# Side-chain replacements in a minibinder against SepF

Target, cell division protein SepF from Synechococcus: MIFCFLPPELLILHCSKHADAFIAGAAIREQKSVLINTQAMEPKAAQRLLDFVAGAVHALSGNALRISADCFLFTPYQVLVDLMPSDELDFVHT

Starting minibinder, 63 residues: DPEFELERNIDGDLLILTAVFIDPHGEPQIMILPVNRKIVSEEEIIAKIRELIRRYLERKRLQ

Predicted structure:
Amino acid sequence: MIFCFLPPELLILHCSKHADAFIAGAAIREQKSVLINTQAMEPKAAQRLLDFVAGAVHALSGNALRISADCFLFTPYQVLVDLMPSDELDFVHT
Amino acid sequence: DPEFELERNIDGDLLILTAVFIDPHGEPQIMILPVNRKIVSEEEIIAKIRELIRRYLERKRLQ
């Protein structure tokens, strides 16, 4: 059996404007995952972009996770996502 | 041990591992594990993703 990889399976977007949300949405519809970095955006604009993308991804039954302060992961429904817990936070939730 | 292909992407302190493997029904499956590489070694992260894939495959065989 031959794996036919369509590179890349993960798109990393350093967003600067709201219209970049459409790039994220298109990638999700193409079965790709998207990491959005909002570090370069003004906070209110970043929140509006993230709300838009999260809503669109939710409508497609995808996953939306905050990875860090400025990084957010969006995936189609079939992609498995897990977050490694910190060793010092092993007892944070049960 | 399950076979999988692994792609690594780095964005600052964030390490994103993307694993591609075949489920028991012959379908490709993707697993993404984002981690802060300052907190966890890459060796630990790879061991974790291998365990997650093993558990997923075991669960799928029981379906």
């Amino acid at each position: 059996m031959i794996f036919c990889f369509l590179p890349p399976e993960l798109l990393i977007l350093h967003c600067s404007k709201h219209a970049d949300a459409f790039i994220a949405g298109a990638a999700i519809r193409e079965q790709k995952s998207v990491l959005i970095n909002t570090q370069a955006m003004e906070p209110k604009a970043a929140q509006r972009l993230l709300d838009f993308v999260a809503g669109a991804v939710h409508a497609l039954s995808g996953n939306a996770l905050r990875i860090s302060a400025d990084c957010f992961l969006f995936t189609p429904y079939q992609v498995l996502v897990d977050l490694m817990p910190s060793d010092e936070l092993d007892f944070v939730h049960t | 041990d399950p076979e999988f292909e692994l792609e690594r992407n780095i964005d600052g302190d964030l390490l994103i591992l993307t694993a591609v493997f075949i489920d028991p029904h012959g379908e490709p499956q993707i697993m993404i594990l984002p981690v802060n590489r300052k907190i966890v070694s890459e060796e630990e992260i790879i061991a974790k993703i291998r365990e997650l894939i093993r558990r997923y495959l075991e669960r799928k065989r029981l379906q």

The site centred on the target strand running from Leu80 to Met84, which paired with the binder's third strand through backbone hydrogen bonds. The binder's helix lay against the side chains of target Leu80, Asp82 and Met84, while its first two strands covered a largely hydrophobic surface that included target Phe5, Leu10, Ile12, Leu35 and Ile67.

None of these binders was made or assayed; all structures and binding effects were computed.

## Round 1: Pro34→Ile

Applied to the starting binder, Pro34→Ile was predicted to benefit binding greatly. Proline, in the third strand, had rested against target Ile67 and Leu83. Isoleucine kept those contacts, reached target Leu73, and formed backbone hydrogen bonds with target Asp82 and Met84. Binder Asn36 also joined the backbone pairing at target Met84, and binder Leu14 met target Phe91.

Proline has no backbone NH to donate, so replacing it probably let the strand pairing extend while also filling the hydrophobic patch better. This variant became the running best.

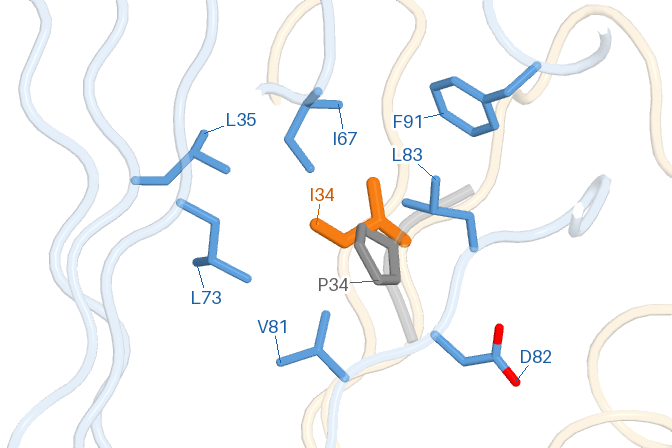
Pro34→Ile, with the old side chain in gray, the new one in orange, and target residues including Ile67, Leu73 and Leu83 in blue. These views use one predicted model apiece and draw its polar contacts as dashes; the discussion ignores those that don't recur across predictions.

## Round 2: Ile32→Met/Tyr56→Val

With Ile32→Met/Tyr56→Val present, the binder's hold was expected to tighten. In the third strand, position 32 traded contact with target Val79 for Leu73, keeping its backbone bonds to target Leu80 and Asp82. In the helix, valine touched target Leu80 as tyrosine had. Binder Ile30 gained target Pro8, and the first strand's contacts rearranged.

Flexible methionine may have reached the hydrophobic patch more easily, but neither replacement was tried alone. Both were carried forward.

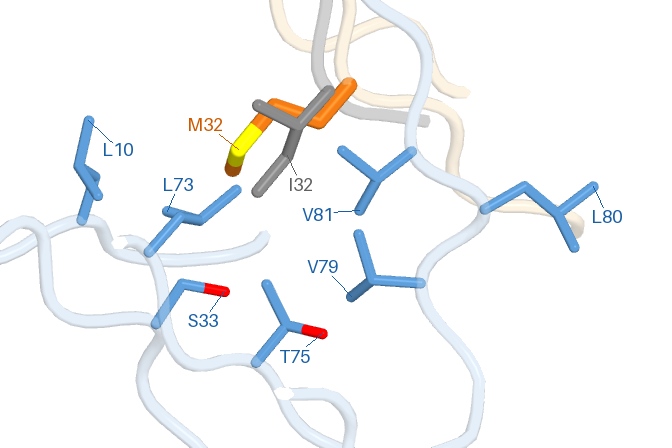
Ile32→Met among target Leu73, Val79, Leu80 and Val81.

## Round 3: Val20→Arg

Val20→Arg was evaluated, and the variant was predicted to bind more weakly than the running best. Valine, in the second strand, had leaned on target Phe5. Arginine lay against target Pro7 instead, and binder Thr18 lost target Pro8. A long, charged side chain with no acidic partner was probably a poor match for these nonpolar loop residues. Valine stayed.

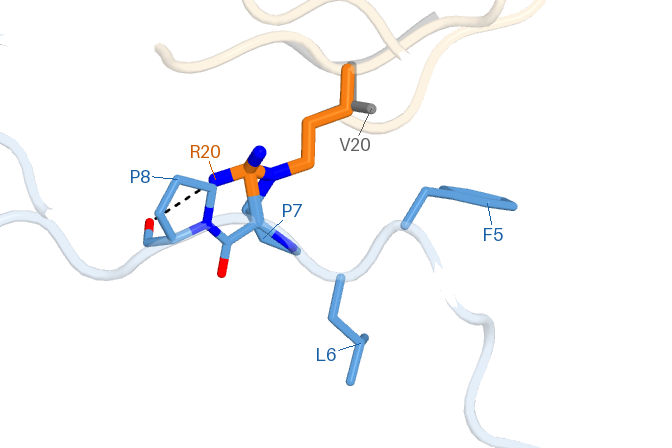
Val20→Arg beside target Phe5, Leu6, Pro7 and Pro8.

## Round 4: Ile34→Arg/Lys48→Leu

Applied to the running best, Ile34→Arg/Lys48→Leu was predicted to be highly detrimental to binding. Binder Ile34 had sat among target Ile67, Leu73 and Leu83, and the helix's Lys48 against target Met84. The variant could not be placed reliably on the target, so its contacts were unknown. Burying a charge in a hydrophobic patch was a plausible cause, though a contribution from position 48 could not be excluded. Neither replacement was kept.

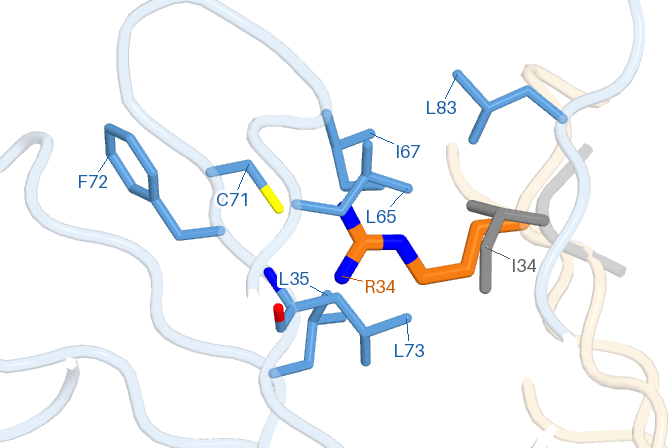
Ile34→Arg laid onto the earlier design's pose, near target Ile67, Leu73 and Leu83.

## Round 5: Ile22→Val/Ala47→Glu

With Ile22→Val/Ala47→Glu in place, the modelled hold on the target loosened. Shortening position 22, in the second strand, removed its contact with target Phe5. Helix position 47 had no persistent target contact before or after. Farther off, binder Asn36 lost a hydrogen bond to the backbone of target Phe91, and binder Ile39 left target Thr94. The cost could not be assigned to either replacement, and both were dropped.

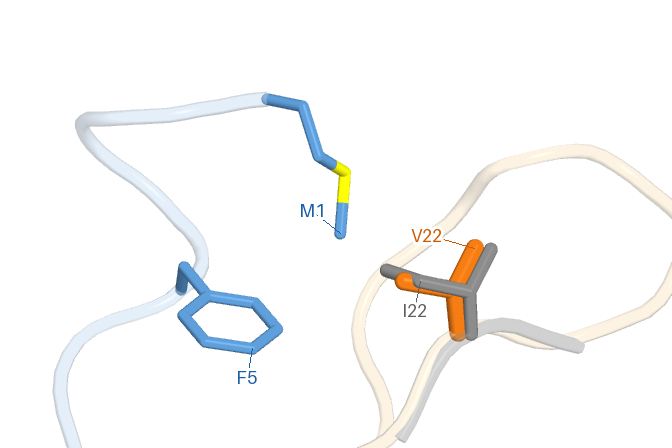
Ile22→Val with target Met1 and Phe5.

## Round 6: Ile45→Ala

Evaluation of Ile45→Ala gave a binder computed to bind more strongly than the running best. This helix position only grazed target Met84 with either side chain. Elsewhere, binder Glu5 gained target Pro7 and binder Met31 gained target Leu80, while binder Ile16 lost target Leu35.

Alanine is small and favors helices, so it may have let the binder settle differently, but the local contact did not explain the gain. The replacement was carried forward.

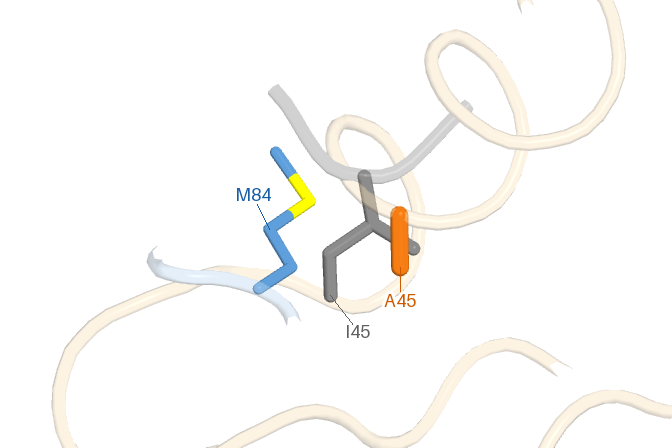
Ile45→Ala next to target Met84.

## Round 7: Val20→Arg/Ile30→Thr

Applied together, Val20→Arg/Ile30→Thr was predicted to be neutral for binding. Position 20 exchanged contact with target Pro7 for a salt bridge to target Glu9. In the third strand, Thr30 hydrogen-bonded to the same glutamate, giving up target Pro8 but keeping Val79 and the backbone bond to Leu80. Other binder contacts with target Phe5 and Pro7 disappeared.

Unlike in round 3, arginine had a charged partner, and the polar gains may have offset the lost nonpolar contact. The running best stood.

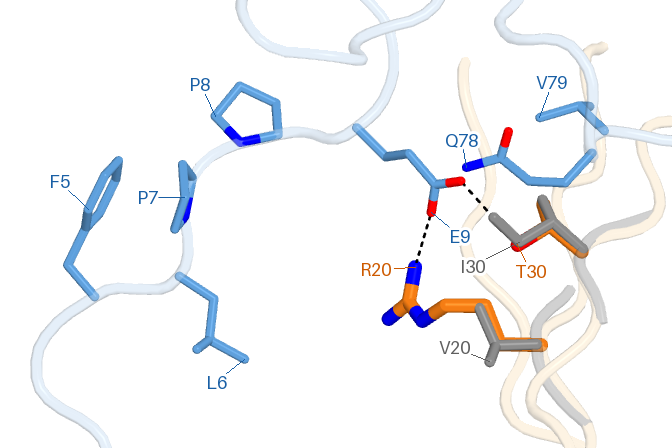
Val20→Arg/Ile30→Thr near target Pro7, Pro8, Glu9 and Val79.

## Round 8: Leu33→Phe

With Leu33→Phe present, the binder's hold was predicted to loosen sharply. Leucine, in the third strand, had fitted against target Asp82, Leu83 and Met84. Phenylalanine no longer reached Leu83, and binder Met31 and Val56 both lost target Leu80. The rigid ring was probably too bulky for the space where the binder's strand and helix met the target. Leucine was retained.

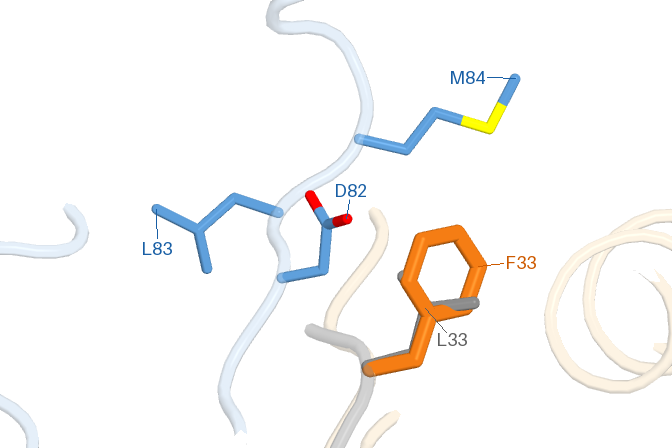
Leu33→Phe alongside target Asp82, Leu83 and Met84.

## Round 9: Ile22→Met

Ile22→Met was evaluated, and predicted binding was about as strong as that of the running best. Methionine gave up isoleucine's contact with target Phe5 and found no lasting substitute. That contact therefore looked dispensable, suggesting that its loss alone did not account for round 5. Isoleucine stayed.

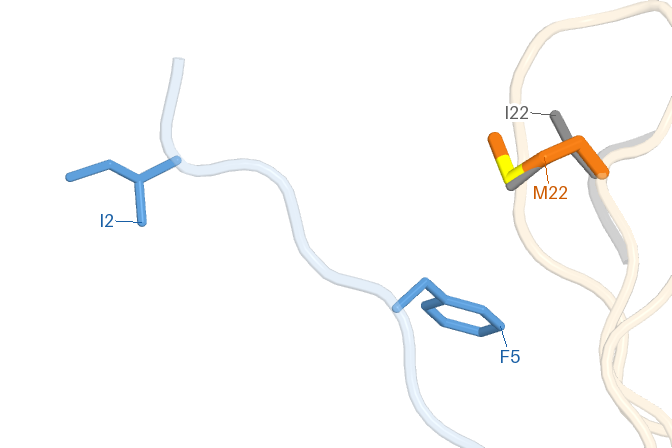
Ile22→Met with target Ile2 and Phe5.

## Round 10: Glu5→Tyr

Applied to the binder's first strand, Glu5→Tyr was computed to be neutral for binding. Both side chains lay against target Pro7. Aromatic rings often stack well on proline, but this one brought no additional partner, and it was not adopted.

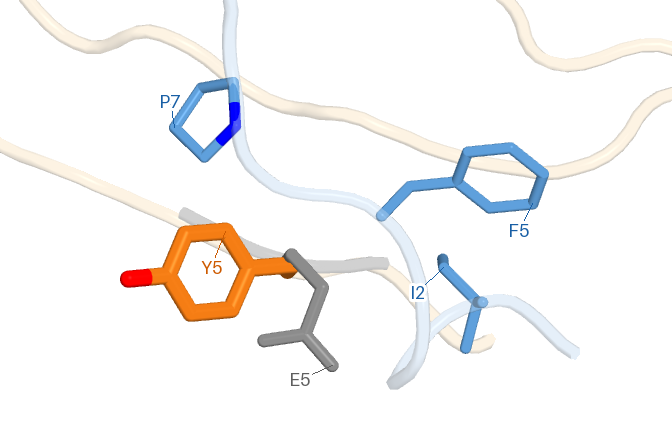
Glu5→Tyr near target Ile2, Phe5 and Pro7.

## Round 11: Glu3→Met/Asn36→Phe

With Glu3→Met/Asn36→Phe in place, the hold was expected to loosen greatly. Binder position 3, in a loop, had no stable target contact in either form. Asn36, in the third strand, had made a backbone bond with target Met84 and touched target Phe91; phenylalanine lost both and merely rested on Met84. The binder shifted, gaining contacts through its Met31 while its Leu14 left target Phe91.

The contacts pointed toward position 36, although this round did not isolate it. The pair was discarded.

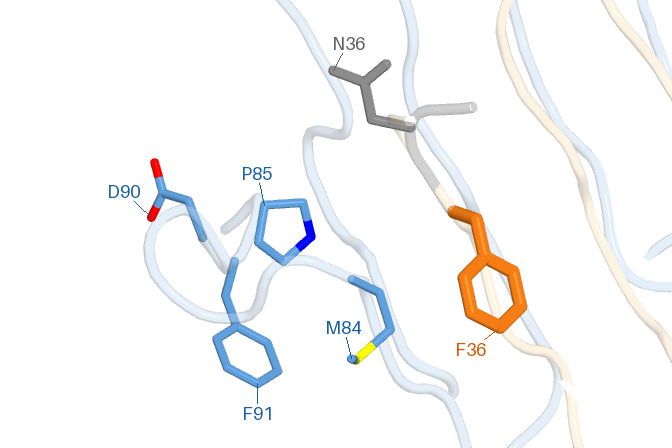
Asn36→Phe beside target Met84, Pro85, Asp90 and Phe91.

## Round 12: Glu3→Asp

Evaluation of Glu3→Asp gave predicted binding level with the running best. Neither acid engaged the target consistently, so shortening this loop side chain presumably mattered little. Binder Ile34 picked up target Phe91 without evident benefit, and the running best was unchanged.

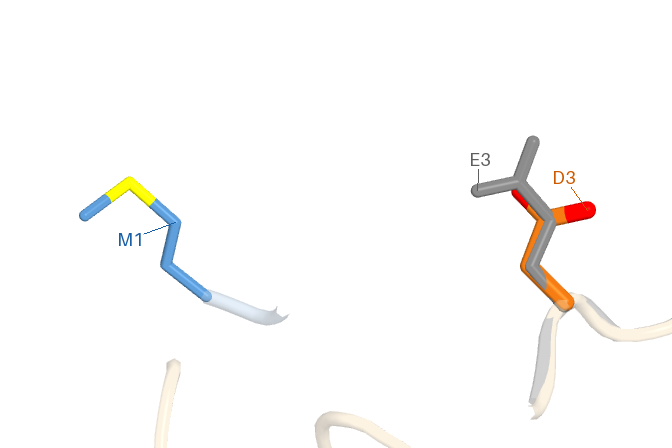
Glu3→Asp with target Met1.

## Round 13: Gln29→Glu/Met31→Tyr

Applied to the third strand, Gln29→Glu/Met31→Tyr was predicted to leave binding much the same. Position 29 lost its marginal contact with target Leu80. Tyrosine kept methionine's contact with that leucine and also touched and hydrogen-bonded to target Asp82, while binder Val56 lost target Leu80. Gains and losses may have cancelled, and hydrogen bonds that compete with water often add little. The pair was not kept.

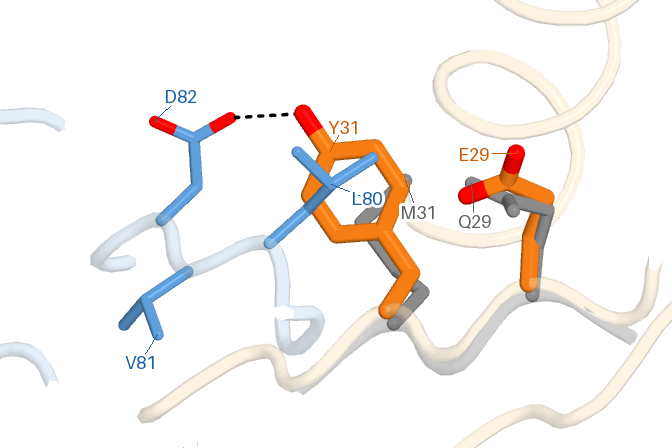
Gln29→Glu/Met31→Tyr along target Leu80, Val81 and Asp82.

## Round 14: Ile34→Val/Leu52→Arg

With Ile34→Val/Leu52→Arg present, the modelled hold stayed about the same. Valine preserved the backbone bonds and the contacts with target Ile67 and Leu83, but fell short of Leu73. In the helix, arginine turned leucine's simple contact with target Asp82 into a salt bridge. Either both effects were small or one offset the other. Neither replacement was carried forward.

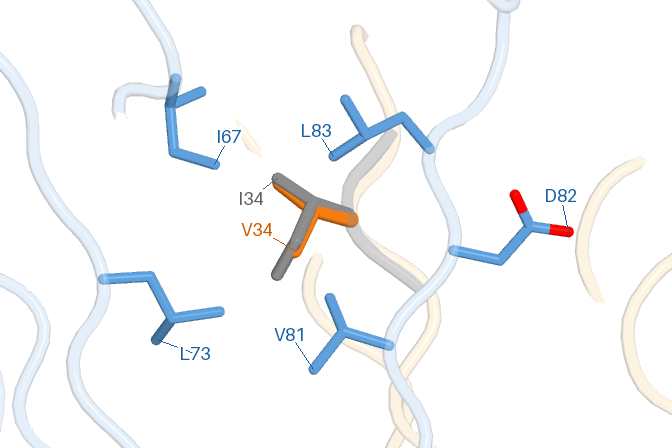
Ile34→Val among target Ile67, Leu73 and Leu83.

## Round 15: Asn36→Met

Asn36→Met was evaluated, and the variant was predicted to bind far more weakly than the running best. Asparagine had sat by target Met84 and Phe91, but methionine yielded no dependable bound arrangement to compare. Together with round 11, this suggested that the position tolerated larger hydrophobic side chains poorly, perhaps because compact, polar asparagine suited the end of the strand pairing. Asparagine stayed.

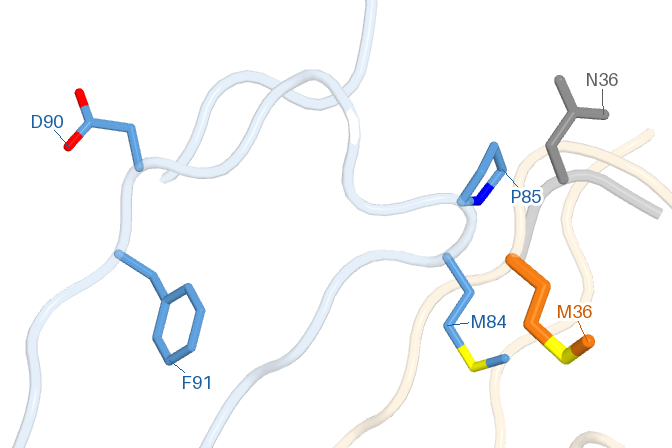
Asn36→Met with target Met84, Pro85, Asp90 and Phe91.

## Round 16: Ile34→Trp

Applied to the running best, Ile34→Trp was predicted to harm binding severely. Tryptophan kept isoleucine's partners and backbone bonds and added target Leu35, and binder Ile30 and Met32 also gained contacts. However, binder Glu5, Asn9 and Asp11 lost target Pro7, Leu10 and Ile12, respectively. The large ring may have wedged the first strand away from the target, outweighing the local gains. Isoleucine was retained.

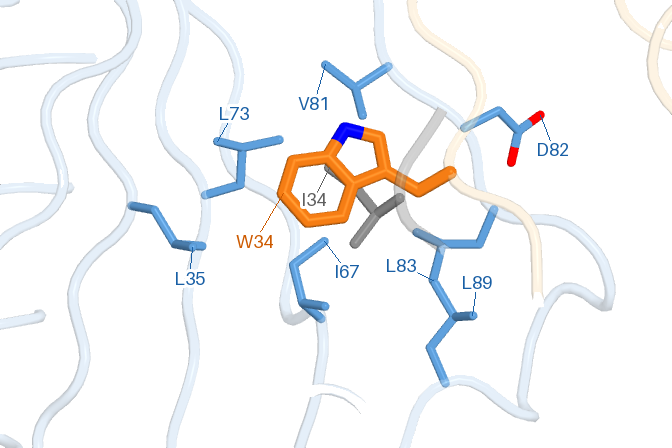
Ile34→Trp among target Leu35, Ile67, Leu73 and Leu83.

## The resulting design

The best design overall came from round 6 and carried Ile32→Met/Pro34→Ile/Ile45→Ala/Tyr56→Val. It was predicted to bind far better than the start, with a confidently modelled interface.

Final sequence: DPEFELERNIDGDLLILTAVFIDPHGEPQIMMLIVNRKIVSEEEAIAKIRELIRRVLERKRLQ

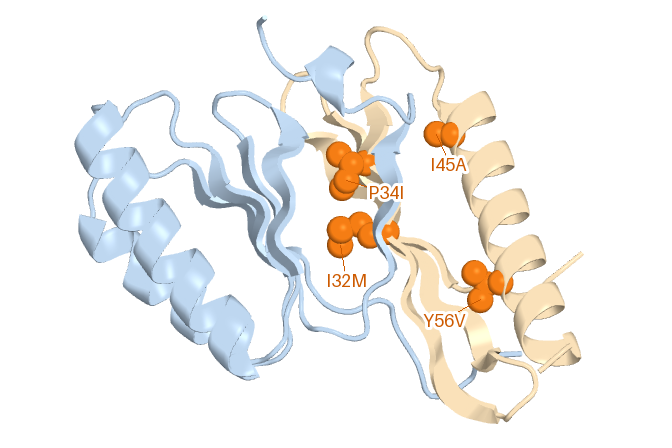
The final complex, with the target in pale blue, the binder in pale orange, and side chains that differ from the start as orange spheres.

## What this target wants

The predictions favored a binder strand paired with target Leu80 to Met84 through the backbone of binder positions 30, 32, 34 and 36. Position 34 did best with a medium-sized, branched hydrophobic side chain facing target Ile67, Leu73 and Leu83: isoleucine, or valine when accompanied by binder Arg52. Leucine was preferred at 33, asparagine at 36 and alanine at 45, while Met32 and Val56 were favored as a pair.

The predictions argued against proline or tryptophan at binder position 34, and probably a charge there, as well as phenylalanine at 33, larger hydrophobic residues at 36, and an arginine without a partner at 20. Peripheral positions 3, 5 and 22 tolerated some change, and variants with new salt bridges or side-chain hydrogen bonds only matched the running best. Continuous backbone pairing and side chains sized to fit appeared to matter most.